The target is EKC/KEOPS complex subunit PCC1 from Pichia.

Target sequence: MPFPVSVQVNIPFGSIEQARIARDALRPDPVLKSDQSSLEYSVQDSQLNISVRGVDDRIVRVSVNNVLENLKTIIECFEVFSQSG

Starting antibody Fv, numbered sequentially along each chain: VH: DVQLQESGPSLVKPSQTLSLTCSVTGDSDLGGGWSWIRKFPGNRLEYMGYVFSKRIIYYNPSLKSRISITRDTSKNQYYLDLNSVTTEDTATYYCANPEFDYWGQGTLVTVSA VL: DIVLTQSPATLSVTPGNSVSLSCRASQSIDDDLHWYQQKSHESPRLLIKYANELESGIPSRFSGSGSGTDFTLSINSVETEDFGMYFCQQVYQKPWTFGGGTKLEIK

Predicted structure:
Amino acid sequence: MPFPVSVQVNIPFGSIEQARIARDALRPDPVLKSDQSSLEYSVQDSQLNISVRGVDDRIVRVSVNNVLENLKTIIECFEVFSQSG
Amino acid sequence: DVQLQESGPSLVKPSQTLSLTCSVTGDSDLGGGWSWIRKFPGNRLEYMGYVFSKRIIYYNPSLKSRISITRDTSKNQYYLDLNSVTTEDTATYYCANPEFDYWGQGTLVTVSA
Amino acid sequence: DIVLTQSPATLSVTPGNSVSLSCRASQSIDDDLHWYQQKSHESPRLLIKYANELESGIPSRFSGSGSGTDFTLSINSVETEDFGMYFCQQVYQKPWTFGGGTKLEIK
Repeated sequence: MPFPVSVQVNIPFGSIEQARIARDALRPDPVLKSDQSSLEYSVQDSQLNISVRGVDDRIVRVSVNNVLENLKTIIECFEVFSQSG
Repeated sequence: DVQLQESGPSLVKPSQTLSLTCSVTGDSDLGGGWSWIRKFPGNRLEYMGYVFSKRIIYYNPSLKSRISITRDTSKNQYYLDLNSVTTEDTATYYCANPEFDYWGQGTLVTVSA
Repeated sequence: DIVLTQSPATLSVTPGNSVSLSCRASQSIDDDLHWYQQKSHESPRLLIKYANELESGIPSRFSGSGSGTDFTLSINSVETEDFGMYFCQQVYQKPWTFGGGTKLEIK
């Protein structure tokens, strides 16, 4: 098992469209892939599921913190505009 | 409804910077990931990049050293800057919303001496 | 980059007949494929999202199918307003890429 440490993050959104937009925006660029961690994004109904794997606890913690910062930004964007549409 | 309109010069000289504006009106999602796409002569489409926020921006690696996509939420406007253009950058430029169900009408930009 | 190959390059059809347009991906893209129509001097118009989801306002004679690498856009009983270019786009892996297009023209 090349990445023995893992964390699962599951985020409900208001719609499948929001979850898909978030997945598409946050999916890593394959050119920037790391040999110390991986991220997998999937959508189930209106829920975004994120699998964070890494070589050790420290790497996974950094990756999870970055994922949460990006999610915060996207969620704030959706909350500002959810009333308009 | 959301409406998008591209604006900017129709003719740019080689080595200059191509600058375009996408103006968004209606019930727009100002925080969504707004995209720039271009269509070359011969019907080849290229995805250029998007801006979601100051922290979430994507540029196609083929353009990374030359492209900048920014936004002004107070004006409901999104901007494309493409530096050091050549005749190969002649194309129709479109902006689009995150779900690609709304596109601007497109603006033809010709790069010619 | 993921290459999308559309076939045929040109498809001639008499109005009233049905057609199918093909889009093949160079690797699996699950169902992350969109279909667009583009007429001369117009912007692309989203027809089908995520392989088989008909976009709101698009006539039901349009449908999409497939997953993985092989995708099909079907048009039942082609109407004169349907002639133009059709493009597929994958949104599975960046950079997001488009197919080369299929021209649908009157026979």

Nothing here was measured: all structures and binding effects are computational predictions.

## Step 1: CDR-H1

Problem: What does heavy-chain S28R/D29E do to predicted binding?

Solution: It leaves it about the same. Ser28 only grazes target Phe81 and Ser84, and Arg28 finds no steady partner. Glu29 rests on target Phe81 as Asp29 does, so little changes here, although heavy-chain Phe52 loses target Cys77. The starting design remains the incumbent, the best so far.

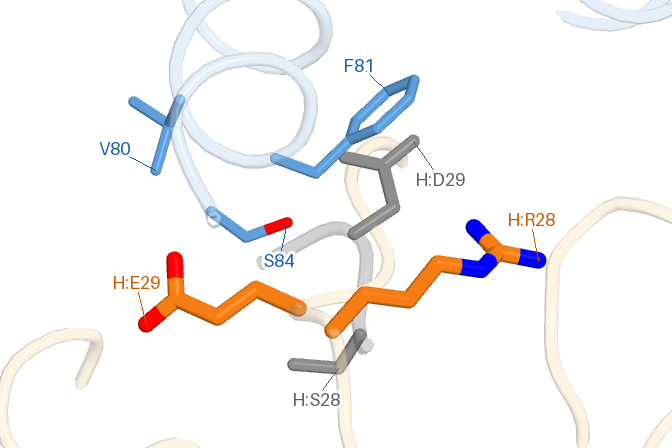
Heavy-chain S28R/D29E near target Phe81 and Ser84, with the old binder laid onto the new pose, old side chains gray, new ones orange and target residues blue. Only one of the repeated predictions is pictured each time, with dashes for its possible hydrogen bonds; some don't hold up in repeat predictions, and the text doesn't count them.

## Step 2: CDR-H1 and CDR-H2

Problem: Does heavy-chain S28D/I56E weaken or strengthen the modelled grip?

Solution: It weakens it greatly, and the incumbent stays. Asp28 makes no steady contact. Ile56 lies against target Asn70, Thr73 and Ile74, whereas Glu56 keeps only Ile74. Heavy-chain Phe52 also loses target Ile74, and light-chain Lys94 its hydrogen bond to the target Asp24 backbone. A carboxylate probably suits this partly nonpolar patch poorly, though neither mutation is tested alone.

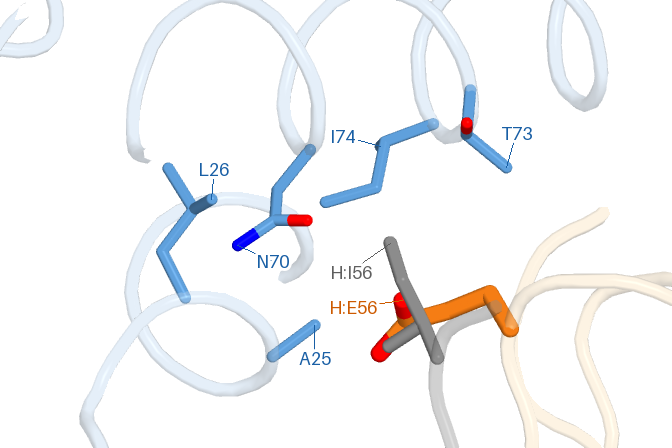
Heavy-chain I56E beside target Asn70, Thr73 and Ile74.

## Step 3: CDR-L1 and CDR-L2

Problem: Is light-chain D32G/Y50F bad news for predicted binding?

Solution: Yes, very bad, and both mutations are dropped. In the incumbent, Asp32 forms salt bridges with target Arg23 and Arg27, while Tyr50 lies against target Arg20 and hydrogen-bonds to Asp24. The variant cannot be placed reliably on the target, plausibly because glycine lacks the charge and phenylalanine the hydroxyl.

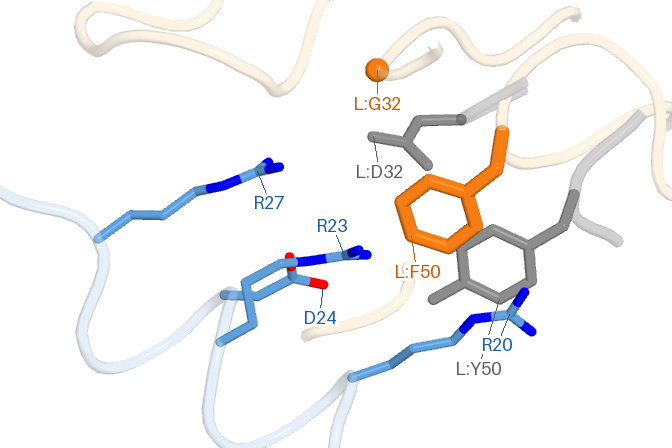
Light-chain D32G/Y50F with target Arg20, Arg23, Asp24 and Arg27.

## Step 4: CDR-H2

Problem: How does heavy-chain F52N/I56L affect computed binding?

Solution: It impairs it severely, so the incumbent stands. Phe52 covers target Ile21, Ala25, Ile74 and Cys77, with Ile56 alongside. Small, polar asparagine seems a poor cover for that hydrophobic surface, and leucine branches differently from isoleucine. No dependable pose emerges to show which matters more.

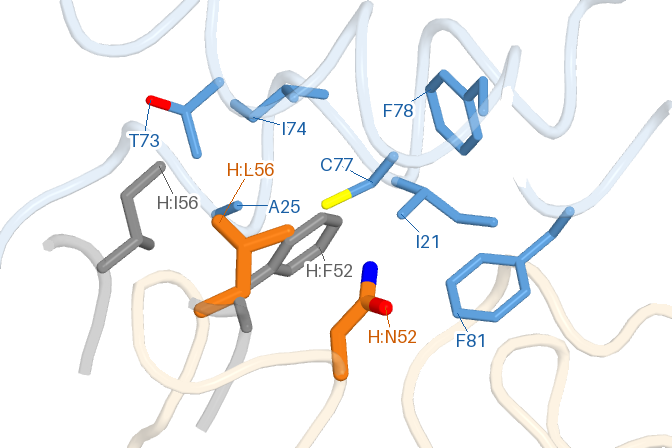
Heavy-chain F52N/I56L with target Ile21, Ala25, Thr73, Ile74 and Cys77.

## Step 5: CDR-H1 and CDR-L2

Problem: Is the grip expected to loosen or tighten with heavy-chain L30G and light-chain E53T?

Solution: It is expected to loosen, and neither is kept. Neither Leu30 nor Gly30 has a steady target contact, but Glu53 has a salt bridge to target Arg20 that neutral Thr53 cannot make. Heavy-chain Phe52 and Glu99 also lose target Cys77 and Glu17, respectively. The missing charge pair is a likely cause, though glycine may also make its loop floppier.

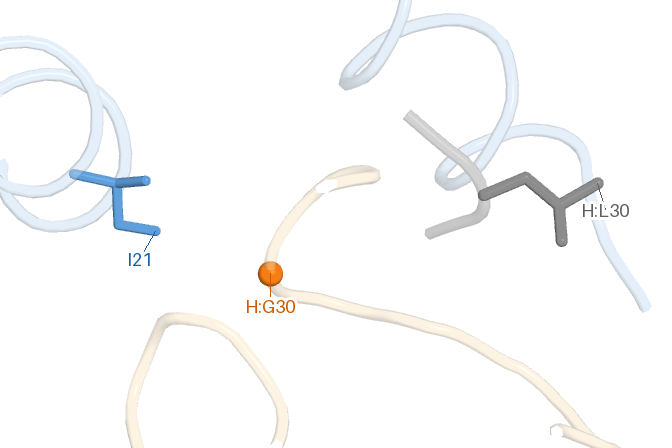
Heavy-chain L30G near target Ile21, with the old binder laid onto the new pose.

## Step 6: CDR-H2 and CDR-L1

Problem: Are heavy-chain I56W and light-chain D32W bad news for modelled binding?

Solution: Yes, by a wide margin, and the incumbent holds. The new pose is too uncertain to read contacts from. Trp32 cannot replace the salt bridges to target Arg23 and Arg27, and Trp56 may be too bulky where isoleucine meets target Asn70, Thr73 and Ile74.

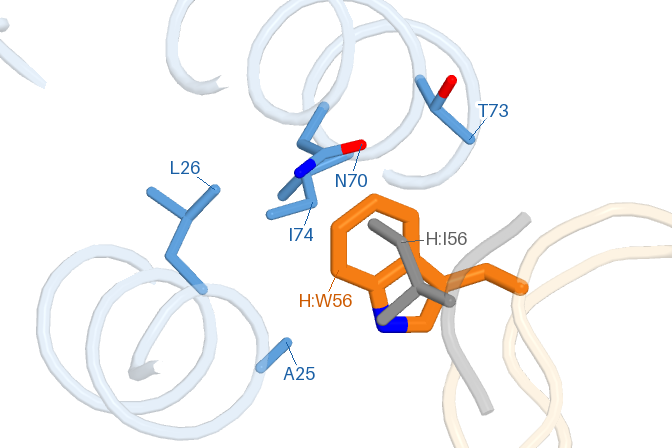
Heavy-chain I56W with target Asn70, Thr73 and Ile74.

## Step 7: Heavy-chain positions 30 and 53

Problem: What does heavy-chain L30Y/S53N do to predicted binding?

Solution: It leaves it essentially unchanged, and the pair is not adopted. Tyr30 reaches target Glu17 and Ile21, where Leu30 has no steady partner. Asn53 settles against target Thr73, which Ser53 only brushes. The contacts do not explain why this extra packing brings no gain.

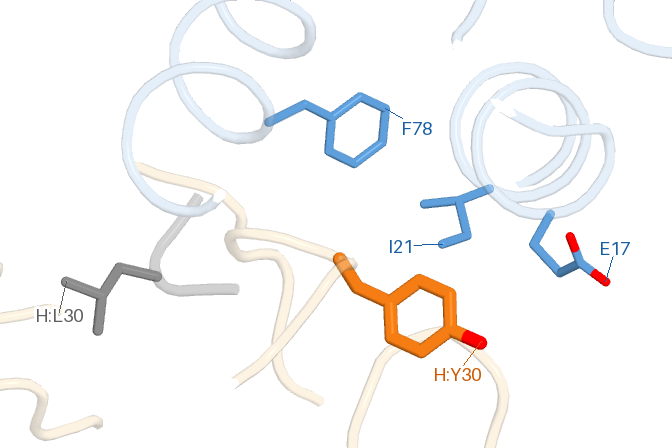
Heavy-chain L30Y near target Glu17, Ile21 and Phe78, with the old binder laid onto the new pose.

## Step 8: CDR-H1 and CDR-H3

Problem: Does heavy-chain G33I/E99L weaken or strengthen the computed grip?

Solution: It strengthens it, and this variant becomes the incumbent. Gly33 has no steady contact, whereas Ile33 packs against target Ile21 and Ala25. Glu99 lies against target Glu17 and Ile21, while Leu99 only skims Ile21 and Asp24. Heavy-chain Phe100 takes over from Pro98 on target Ile21, and light-chain Lys94 gains target Asp29. Covering a hydrophobic patch and removing a negative charge near target acids could both help; their shares cannot be separated.

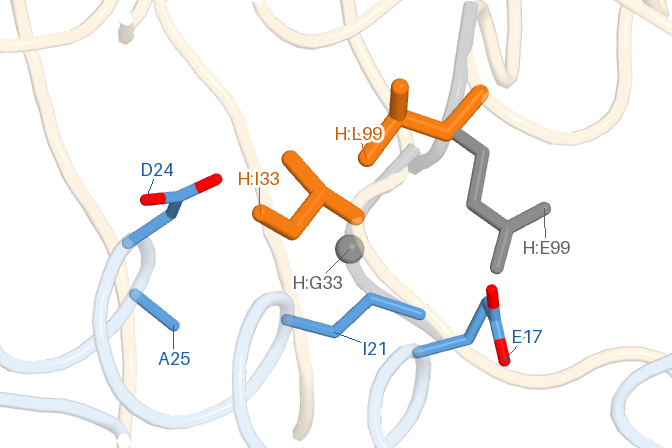
Heavy-chain G33I/E99L with target Glu17, Ile21, Asp24 and Ala25.

## Step 9: CDR-L3

Problem: Is light-chain Y92W/W96N bad news for predicted binding?

Solution: Yes, and the incumbent is retained. Trp92 keeps the backbone hydrogen bond that Tyr92 makes to target Arg27, but Asn96 loses the packing of Trp96 on target Asp24. Heavy-chain Ile33 and Tyr50 no longer pack on target Ala25, and CDR-H1 contacts shift toward target Glu17, Gln18 and Ile21. The large ring at 96 may therefore support its neighbors' fit.

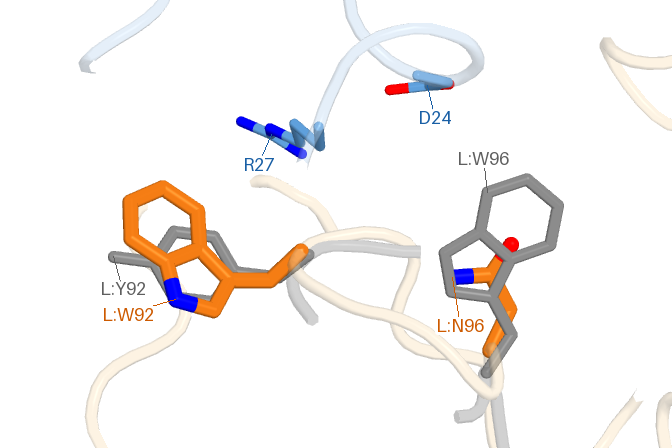
Light-chain Y92W/W96N with target Asp24 and Arg27.

## Step 10: Heavy-chain positions 29 and 30

Problem: How does heavy-chain D29I/L30T affect modelled binding?

Solution: It makes little difference, and the incumbent stays. In that design both Asp29 and Leu30 lean on target Phe81. Ile29 loses the contact and Thr30 hardly retains it, which suggests that this edge of the interface contributes little.

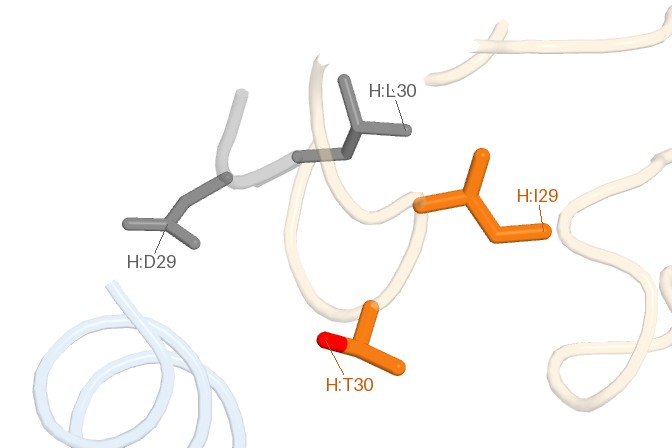
Heavy-chain D29I/L30T, with the old binder laid onto the new pose and no target residue close enough to draw.

## Step 11: CDR-H2 and CDR-L3

Problem: Do heavy-chain R55K and light-chain W96F loosen or tighten the predicted grip?

Solution: They loosen it sharply and are discarded. The incumbent's Arg55 hydrogen-bonds to target Asn66 and Asn70 and lies along Glu69, Asn70 and Thr73. Lys55 only grazes Thr73, and Phe96 keeps just a trace of the contact with target Asp24. Light-chain Tyr50 also loses its hydrogen bond to that aspartate. Both mutations look conservative, but lysine lacks arginine's broad hydrogen-bonding group and phenylalanine is smaller than tryptophan, so either could be responsible.

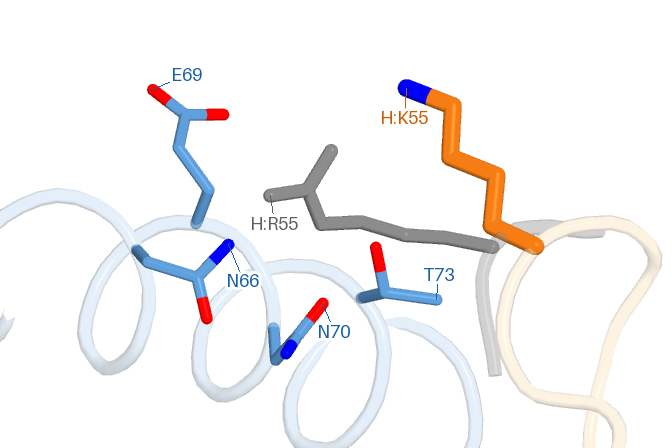
Heavy-chain R55K with target Asn66, Glu69, Asn70 and Thr73.

## Step 12: CDR-H1 and CDR-L3

Problem: Are heavy-chain I33V and light-chain V91I bad news for computed binding?

Solution: Yes, and the incumbent is unchanged. The shorter Val33 loses target Ile21 and scarcely reaches Ala25. Ile91 keeps the backbone hydrogen bond of Val91 to target Arg27. Lost packing at 33 is the more visible explanation, although extra bulk at 91 may also cost something.

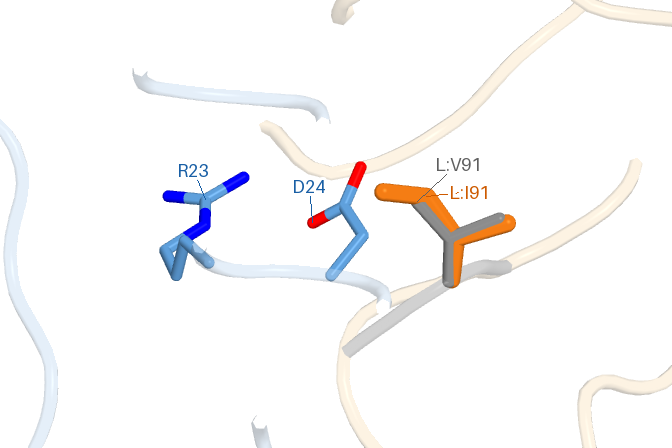
Light-chain V91I near target Arg23 and Asp24.

## Step 13: Heavy-chain positions 32 and 55

Problem: What does heavy-chain G32S/R55Y do to predicted binding?

Solution: It impairs it, so neither mutation is carried forward. Ser32, like Gly32, only brushes target Ile21. Tyr55 gives up arginine's hydrogen bonds to target Asn66 and Asn70 and just skims Thr73. Light-chain Tyr50 and Lys94 also lose hydrogen bonds to target Asp24 and the Ala25 backbone, respectively. An aromatic ring seems a poor substitute on this polar patch.

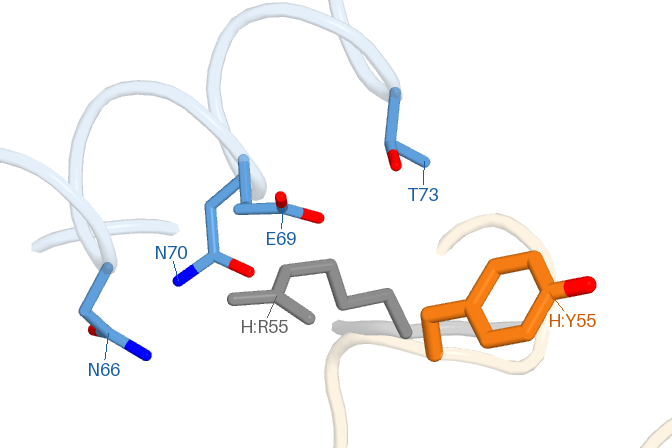
Heavy-chain R55Y with target Asn66, Glu69, Asn70 and Thr73.

## Step 14: CDR-H3 and CDR-L3

Problem: Do heavy-chain L99Y and light-chain Y92N weaken or strengthen the modelled grip?

Solution: They strengthen it, giving a new incumbent. Where Leu99 hardly reaches target Ile21 and Asp24, Tyr99 packs against both and hydrogen-bonds to Asp24. Asn92 preserves the backbone hydrogen bond to target Arg27, though light-chain Val91 loses its own, and heavy-chain Ile56 gains target Leu26. Tyrosine's ring and hydroxyl plausibly suit this half-nonpolar, half-acidic site, but Asn92 may share the credit.

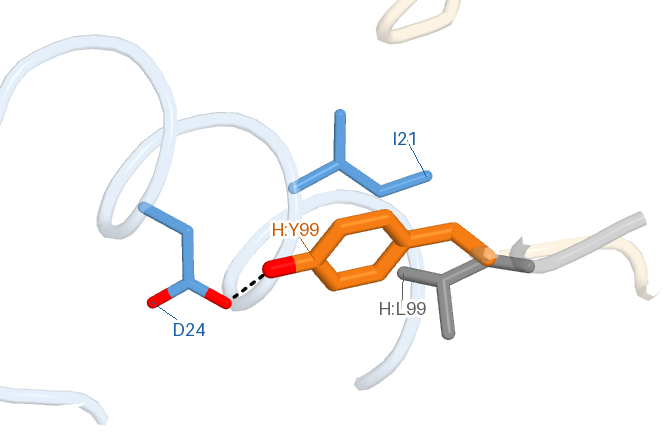
Heavy-chain L99Y with target Ile21 and Asp24.

## Step 15: Positions 55 and 96

Problem: Are heavy-chain R55N and light-chain W96N bad news for predicted binding?

Solution: Yes, very much so, and the incumbent stays. Asn55 loses the bonds to target Asn66 and Asn70 and only grazes Thr73, while Asn96 leaves target Asp24. Heavy-chain Tyr50, Phe52 and Ile56 lose packing on target Ala25, Phe78 and Leu26, respectively. Hydrogen bonds gained by heavy-chain Tyr50 and light-chain Val91 evidently do not compensate. Asparagine is probably too short at both sites.

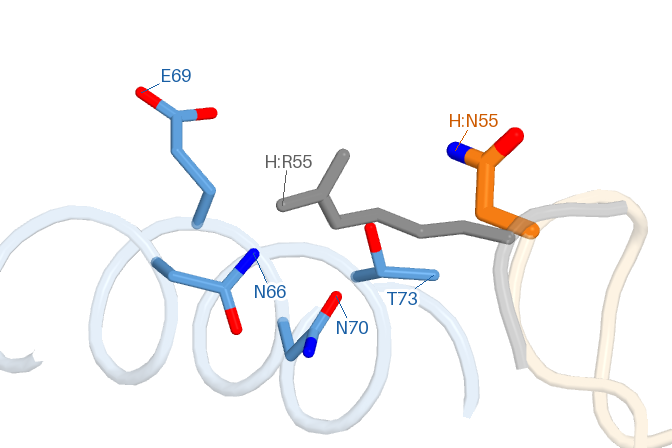
Heavy-chain R55N with target Asn66, Glu69, Asn70 and Thr73.

## What the target wants

The best design comes from step 14 and carries heavy-chain G33I/E99Y and light-chain Y92N. Its modelled interface is confident, and its predicted binding is far better than at the start.

Final sequence: VH: DVQLQESGPSLVKPSQTLSLTCSVTGDSDLGGIWSWIRKFPGNRLEYMGYVFSKRIIYYNPSLKSRISITRDTSKNQYYLDLNSVTTEDTATYYCANPYFDYWGQGTLVTVSA VL: DIVLTQSPATLSVTPGNSVSLSCRASQSIDDDLHWYQQKSHESPRLLIKYANELESGIPSRFSGSGSGTDFTLSINSVETEDFGMYFCQQVNQKPWTFGGGTKLEIK

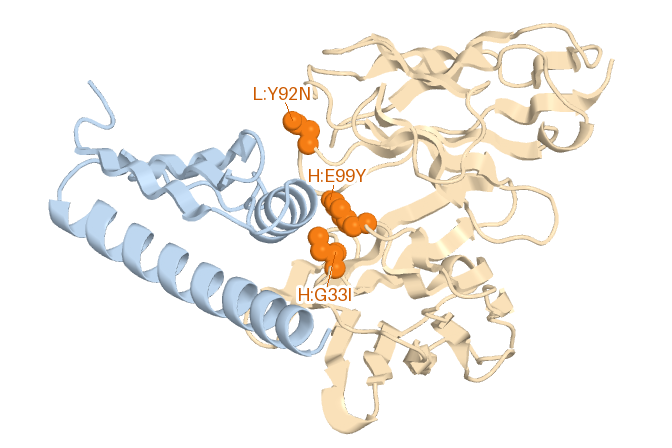
The final complex, with the target pale blue, the binder pale orange and side chains that differ from the start as orange spheres.

Because mutations come in pairs, each position's role is inferred. On the heavy chain, the predictions favor hydrophobic cover from Ile33 over target Ile21 and Ala25, Phe52 over target Ile74, Cys77 and Phe78, and Ile56 beside them. They favor Tyr99 across target Ile21 and Asp24, and a long hydrogen-bond donor, Arg55, reaching target Asn66 and Asn70.

On the light chain, they favor acids facing the target's arginines: Asp32 for Arg23 and Arg27, and Glu53 for Arg20. Tyr50 supplies a hydroxyl and Trp96 a large ring at target Asp24, while Lys94 bonds to the target backbone. Position 92 binds through its own backbone and accepts asparagine.

Heavy-chain positions 28 to 30 appear fairly tolerant. The predictions argue against removing the light-chain acids, shrinking heavy-chain Ile33 or light-chain Trp96, putting polar side chains at heavy-chain 52 or 56, or replacing heavy-chain Arg55, even with lysine.